The binder covers a patch on a glutaredoxin domain-containing protein from Wallemia ichthyophaga, where the target's first helix lies beside a strand and a later helix. The patch mixes hydrophobic side chains with histidines and acidic residues, and the binder, a helical miniprotein of 63 residues, meets it mainly through helices 1 and 3.

Target sequence: MSEAESFIDSMLSHHLIAVVVYSSIPACQAVLDNISLLQIRSKDLVILDLDEFDGEEATELRQYLYKITHRYDMPFVFFRGTDIPSVYGVDKGDFYFSELQQQLYRNGRQ

Starting binder: DREDEEFRRAVDRFWDLALENDDDEVVEEAYESLAPLLSDAVARRLRRYVRAMRRAIERAEAQ

The predicted pose of the binder on its target:
């Protein structure tokens, strides 16, 4: 098990919501801005910014993310360790806000 | 591999420390308390991930 795989697996298992971004990509920032409105507890949310890694390290992380999700498009948003894939042609900020709001509501009612 | 095993245990321990409190406890403080217990190689590898993480909710709302 590689370093990248070990870290990602642990991160996903310890957080209700995990978001993987490149902070330099506007779509990622839009998603982060919208997620902040859900007032998720600090211990329930982690954000991993791939812009803080060099290109080789970021590539290794993305390759593992592709292995588990079958996609490369940013950002990745996981709920309870499961990828929420985006829909082509939809504003990603709006999409992930709605999806996470729905998931939080469903799990709150059950 | 011994270093890979140490890294896996270090990551799990790091999250235990970082998630002890429900506030904006500095992720960096969890790293600083753990790092002296790790080999230099593992501590450096973990540090790169710690630098890349953030807990966004309170920072986004405060802005």
């Amino acid at each position: 098990m590689s370093e990248a795989e070990s870290f990602i697996d642990s991160m996903l298992s310890h957080h209700l919501i995990a978001v993987v971004v490149y902070s330099s990509i506007p779509a990622c920032q839009a998603v982060l801005d919208n997620i902040s409105l859900l007032q998720i507890r600090s211990k329930d949310l982690v954000i991993l910014d791939l812009d803080e890694f060099d290109g080789e390290e970021a590539t290794e992380l993305r390759q593992y993310l592709y292995k588990i999700t079958h996609r490369y498009d940013m950002p990745f948003v996981f709920f309870r360790g499961t990828d929420i894939p985006s829909v082509y042609g939809v504003d990603k900020g709006d999409f992930y806000f709605s999806e996470l709001q729905q998931q939080l509501y469903r799990n709150g009612r059950q | 591999d011994r270093e890979d095993e140490e890294f896996r245990r270090a990551v799990d321990r790091f999250w235990d420390l970082a998630l002890e409190n429900d506030d904006d406890e500095v992720v960096e403080e969890a790293y600083e308390s753990l790092a002296p217990l790790l080999s230099d190689a593992v501590a450096r590898r973990l540090r790169r991930y710690v630098r890349a993480m953030r807990r966004a909710i309170e920072r986004a709302e405060a802005q």

Every structure and binding verdict here comes from computation, not experiment. Each trial makes substitutions in the template, the best design so far, and is judged against it.

Binder R45 forms a salt bridge with target E3, while A52 lies against target E52 and F53 and makes a backbone hydrogen bond to D49. After R45E and A52Q, how well does this binder bind? Probably far less well than before. The variant cannot be placed reliably on the target. Facing one acid with another is a plausible cause, though the two substitutions cannot be separated.

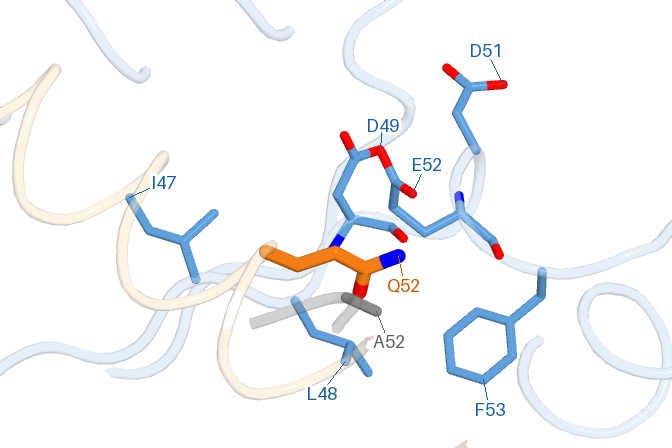
A52Q, laid onto the earlier pose near target D49, E52 and F53, with the old side chain gray, the new one orange and target residues blue. These views use one predicted model apiece and draw its polar contacts as dashes; the text counts only contacts that most of the models share.

Binder L19 touches target H14 and K43, I57 touches target L45, and E61 has no lasting contact. If the L19N, I57V, E61R variant were made, would it lose grip on the target? No, its predicted grip would tighten, and it becomes the template. N19 hydrogen-bonds to target H15 and the backbone of H14 while still touching K43, whereas V57 and R61 have no stable partners. A small amide may suit this polar edge better than leucine, but its share of the gain is not isolated.

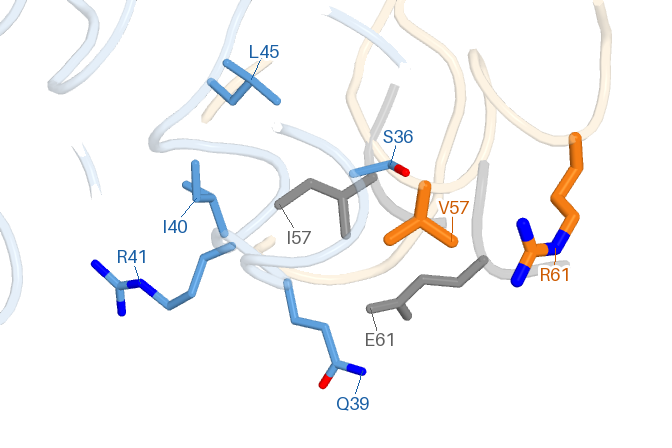
I57V and E61R near target S36, R41 and L45.

With binder N19 now bonded to target H14 and H15, does the N19E variant still hold on as well as before? No, it is predicted to hold on less well. E19 keeps none of those contacts, and binder W15 loses touch with target V46. Glutamate is longer and its side chain cannot donate a hydrogen bond, which may explain the poorer fit.

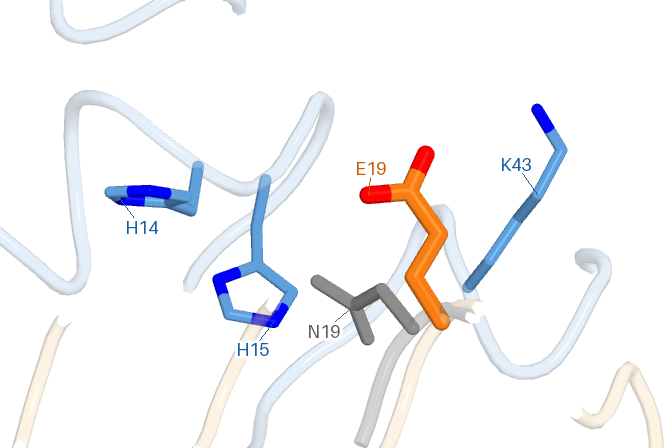
N19E near target H14, H15 and K43.

Binder F7 touches target E3. Y49 hydrogen-bonds to that glutamate and nestles against target F7, F53 and L61, while M53 meets target F7 and V46. Should the combination F7E, Y49N and M53Y be avoided? Yes, predicted binding drops sharply, and no convincing complex emerges. Removing aromatic rings and enlarging the methionine probably disrupts the hydrophobic center, though no single substitution can be blamed.

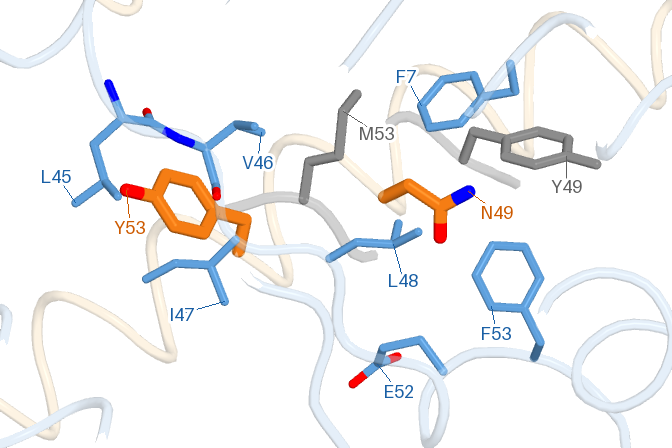
Y49N and M53Y, laid onto the earlier pose near target F7, V46 and F53.

Beside binder N19 and its histidine partners, loop residue D22 forms a salt bridge with target R41 and touches K43. How does the N19Q, D22Y variant fare against the template? It fares far worse in the prediction, with no dependable binding position. Glutamine may be too long to reproduce the asparagine's bonds, and tyrosine gives up the charge that paired with R41.

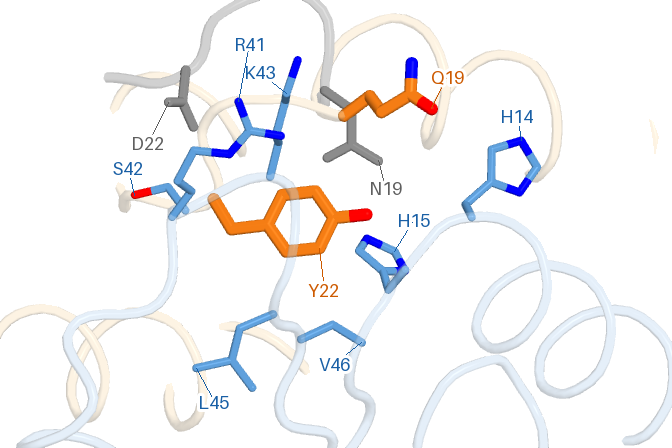
N19Q and D22Y, laid onto the earlier pose near target H14, H15, R41 and K43.

Binder V11 rests on target F7 and S10, Y49 sits against target F7 and F53, and R55 hydrogen-bonds to the target backbone at S42 and L45. After V11H, Y49E and R55F, how well does this binder bind? Probably far less well, and its placement is uncertain. An acid among hydrophobic residues and close to target E3 looks costly, although either of the other substitutions could contribute.

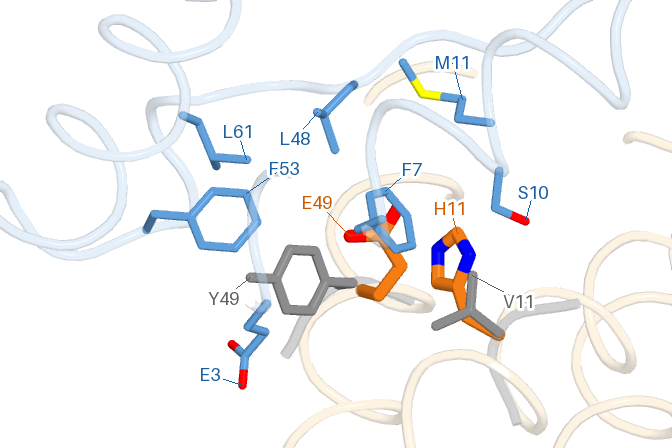
V11H and Y49E, laid onto the earlier pose near target E3, F7, S10 and F53.

Binder D22 pairs with target R41, the backbone of D23 bonds to target S42, and A52 meets target D49, E52 and F53. Would D22S, D23L and A52R loosen the grip? No, the predicted grip stays about the same, and the template is kept. The binder adopts a different pose: S22 and L23 lose contact, while R52 forms salt bridges with target E3 and E57 and leans on F7 and F53. The new contacts may offset the lost ones.

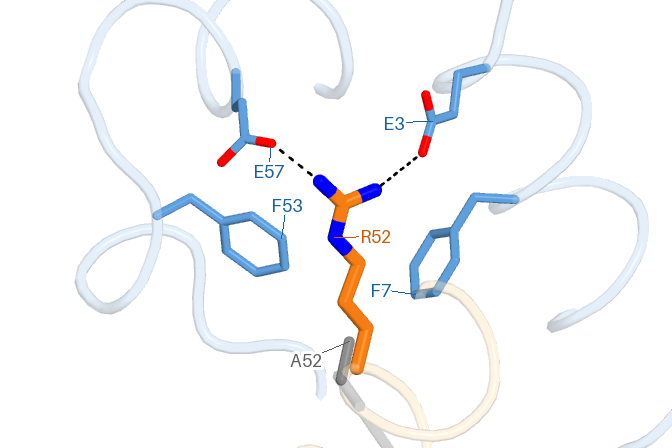
A52R near target E3, F7, F53 and E57, with the old binder laid onto the new pose.

Binder A60, in helix 3, has no regular partner on the target. Does the A60G variant hold on as well as before? Yes, about as well in the model, so the template stands. Glycine makes no lasting contact either, and the methyl group seems to matter little in this pose.

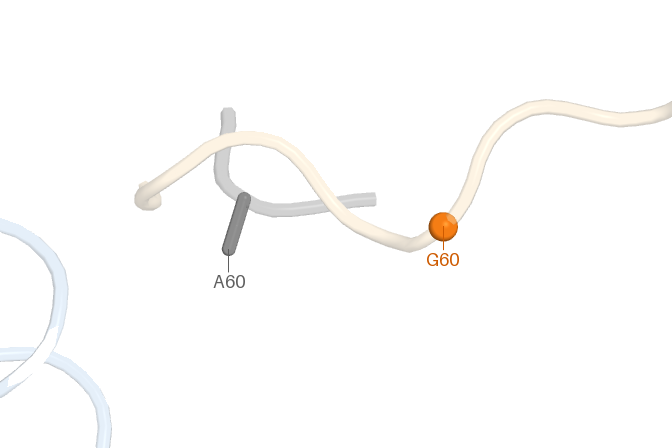
A60G, with the old binder laid onto the new pose and no target residue close enough to draw.

Binder E6, in helix 1, also lacks a stable target contact. Should E6L be avoided? No, it greatly boosts predicted binding and gives the new template. L6 has no target partner, but the pose shifts. Binder A56 gains a backbone hydrogen bond to target I47, R55 a salt bridge with target E52, and R59 a contact with target D49. N19 lets go of target K43 and the H14 backbone, and D22 of target R41. The effect appears indirect, and the contacts do not explain why leucine causes it.

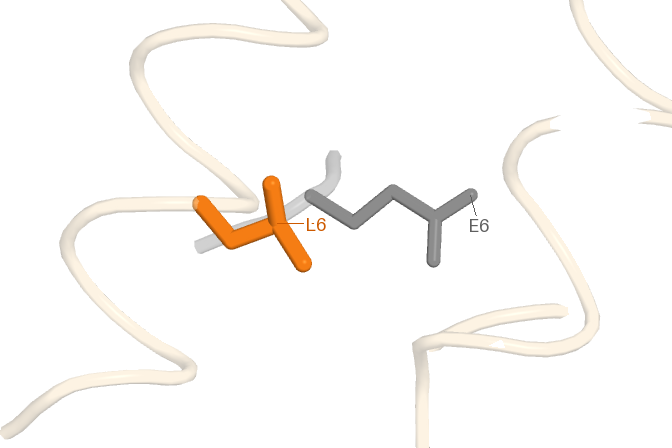
E6L, with no target residue close enough to draw.

Binder R45 now touches target E3 and pairs with E60, while A56 bonds to the backbone of target I47 and touches L48. How does the R45E, A56V variant compare with the template? It is predicted to fare far worse, with no trustworthy pose. Charge reversal beside target acids is again a suspect, and branched valine may also crowd the strand.

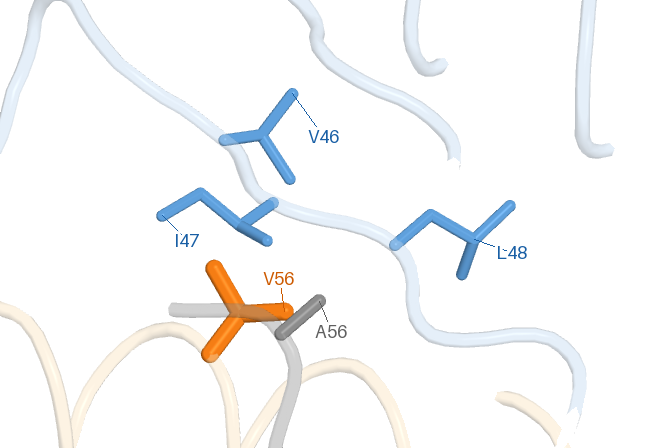
A56V near target V46, I47 and L48.

Binder D23 has no persistent contact in this template, but A60 now lies against target L45, V46 and I47. After D23E and A60G, how well does this binder bind? Probably better than before, and both substitutions enter the template. E23 has no partner, G60 only grazes target L45 and I47, and binder R45 gains a salt bridge with target E57. Glycine may let the helix settle closer, but it was neutral in the earlier pose and D23E could be responsible.

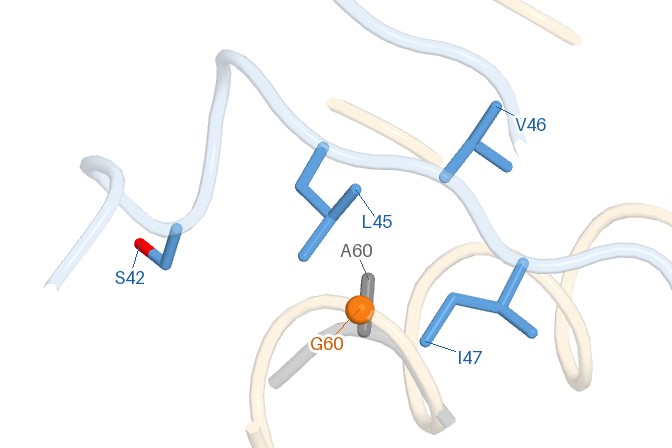
A60G near target L45, V46 and I47.

At the binder's two ends, D1 has no settled contact and Q63 touches target S36, L45 and I47. If the D1S, Q63A variant were made, would it lose grip? No, the predicted grip is about the same, and neither substitution is kept. S1 stays free and A63 only brushes the same residues, suggesting that the glutamine contributes little.

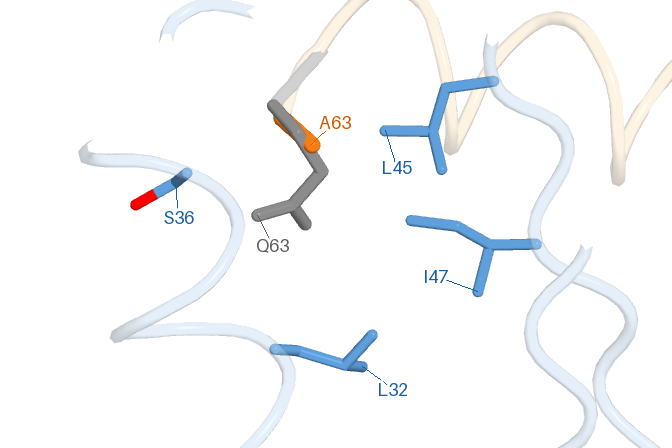
Q63A near target S36, L45 and I47.

Binder R59 lies along target I47 and forms salt bridges with D49 and E52. Does the R59F variant hold on as well as before? No, it is predicted to hold on far less well. The pose shifts, and F59 settles against target L32, S36 and I47. Because this substitution comes alone, it suggests that hydrophobic contact cannot replace arginine's pairing with the acids.

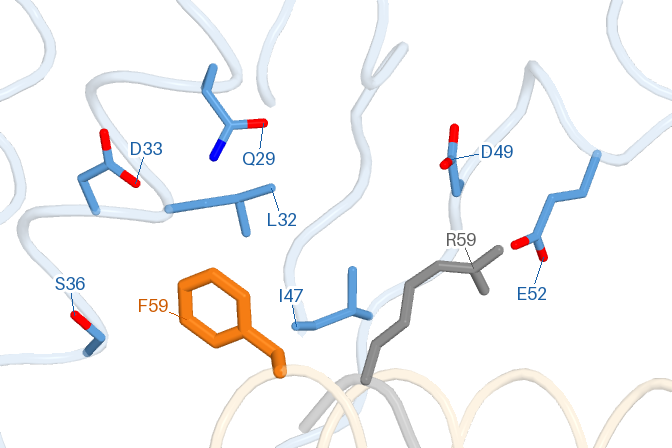
R59F near target L32, I47, D49 and E52.

Binder Q63 still rests on target S36, L45 and I47. Should Q63H be avoided? Not necessarily; it is predicted to be neutral, and the template is unchanged. H63 keeps target S36 and I47 and trades L45 for L32. As with alanine, the end of the chain appears tolerant.

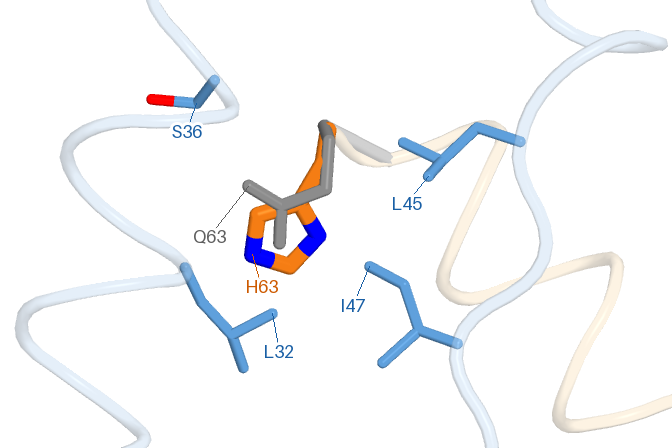
Q63H near target L32, S36, L45 and I47.

Binder V11 touches target F7, R48 pairs with target E57, and R59 pairs with target D49 and E52. How does the V11Y, R48K, R59Y variant fare against the template? Far worse, according to the model. In a shifted pose, Y11 hydrogen-bonds to target E3 and touches S6 and F7, K48 preserves its salt bridge, and Y59 reaches only target L32. Losing R59 is a likely cause, given the phenylalanine result, though the bulkier Y11 may add to it.

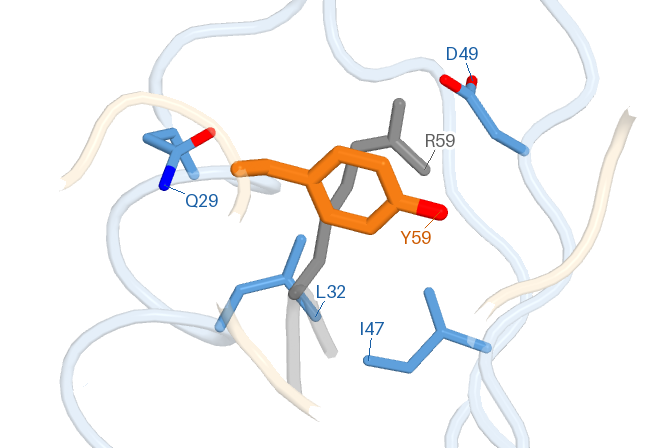
R59Y near target L32, I47 and D49, with the old binder laid onto the new pose.

On binder helix 1, R8 touches target S6, D12 hydrogen-bonds to target S10 and H14, and N19 to target H15. After R8H, D12Y and N19S, how well does this binder bind? Probably less well than before. H8 bonds to target S6 and the M1 backbone, and S19 keeps the bond to H15. Y12 still touches target S10 but no longer bonds to it, and binder F7 leaves target S6. These losses may outweigh the new bonds, though no substitution is isolated.

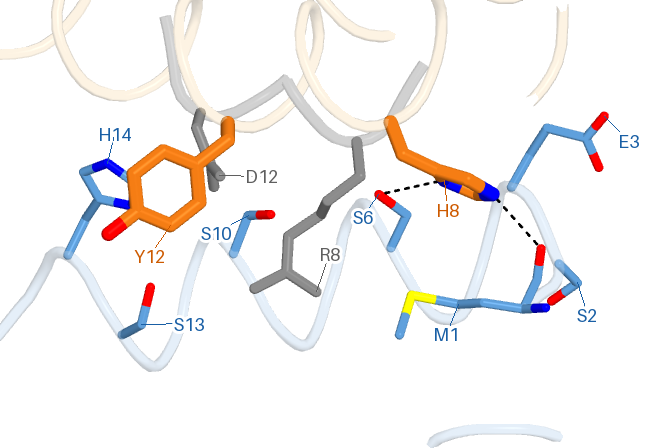
R8H and D12Y near target M1, S6, S10 and H14.

Binder R8 meets target S6, D12 bonds to target S10 and H14, and A56 sits against the target strand at I47 and L48. Would R8K, D12P and A56V loosen the grip? Yes, the predicted grip loosens greatly. The pose shifts and K8 bonds to the backbone of target M1, but P12 and V56 only skim the target, and their hydrogen bonds are gone. Binder D16 and N19 also lose their bonds to the target histidines. Proline may distort helix 1, while valine may hold helix 3 off the strand.

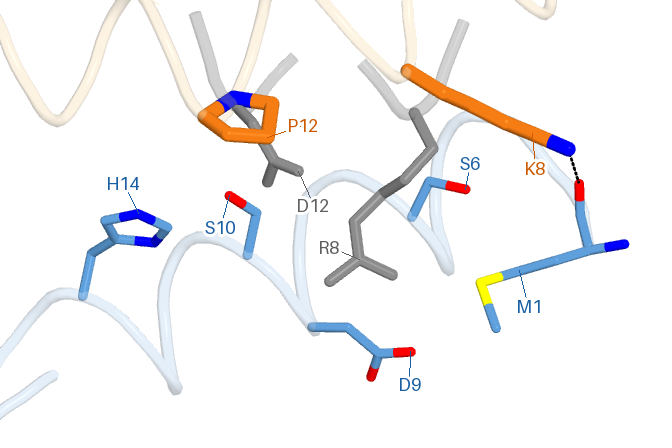
R8K and D12P near target M1, S6, S10 and H14.

The best design overall is the template that emerged from D23E and A60G, which also carries E6L, L19N, I57V and E61R. It ranks far above the start, and its interface is predicted with confidence.

Final binder: DREDELFRRAVDRFWDLANENDEDEVVEEAYESLAPLLSDAVARRLRRYVRAMRRAVERGRAQ

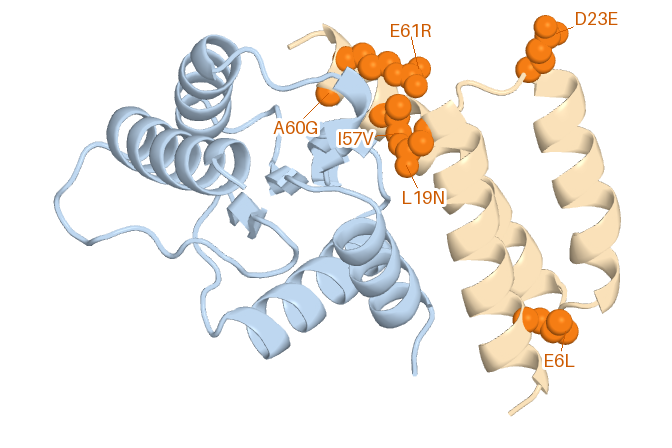
The whole final complex, with the target pale blue, the binder pale orange and side chains that differ from the start as orange spheres.

The predictions favor a hydrophobic center, with binder V11, W15, Y49 and M53 gathered around target F7. W15, which also reaches target M11 and V46, was never varied. Along the polar edge at target S10, H14 and H15, they favor short hydrogen-bonding side chains such as binder D12 and N19, and disfavor glutamate at 19. Facing the target's acids, they favor positive charge: binder R59 at D49 and E52, the best-supported case, and R45 and R48 near E57. Beside the target strand they favor small residues, binder A56 and perhaps G60. Leucine at binder position 6 helps without touching the target, while position 63 is forgiving.

The predictions argue against an aromatic ring at binder position 59. On weaker evidence, since these came only in combinations, they also argue against an acid at 45, asparagine or glutamate at 49, larger residues at 11, proline at 12 and valine at 56.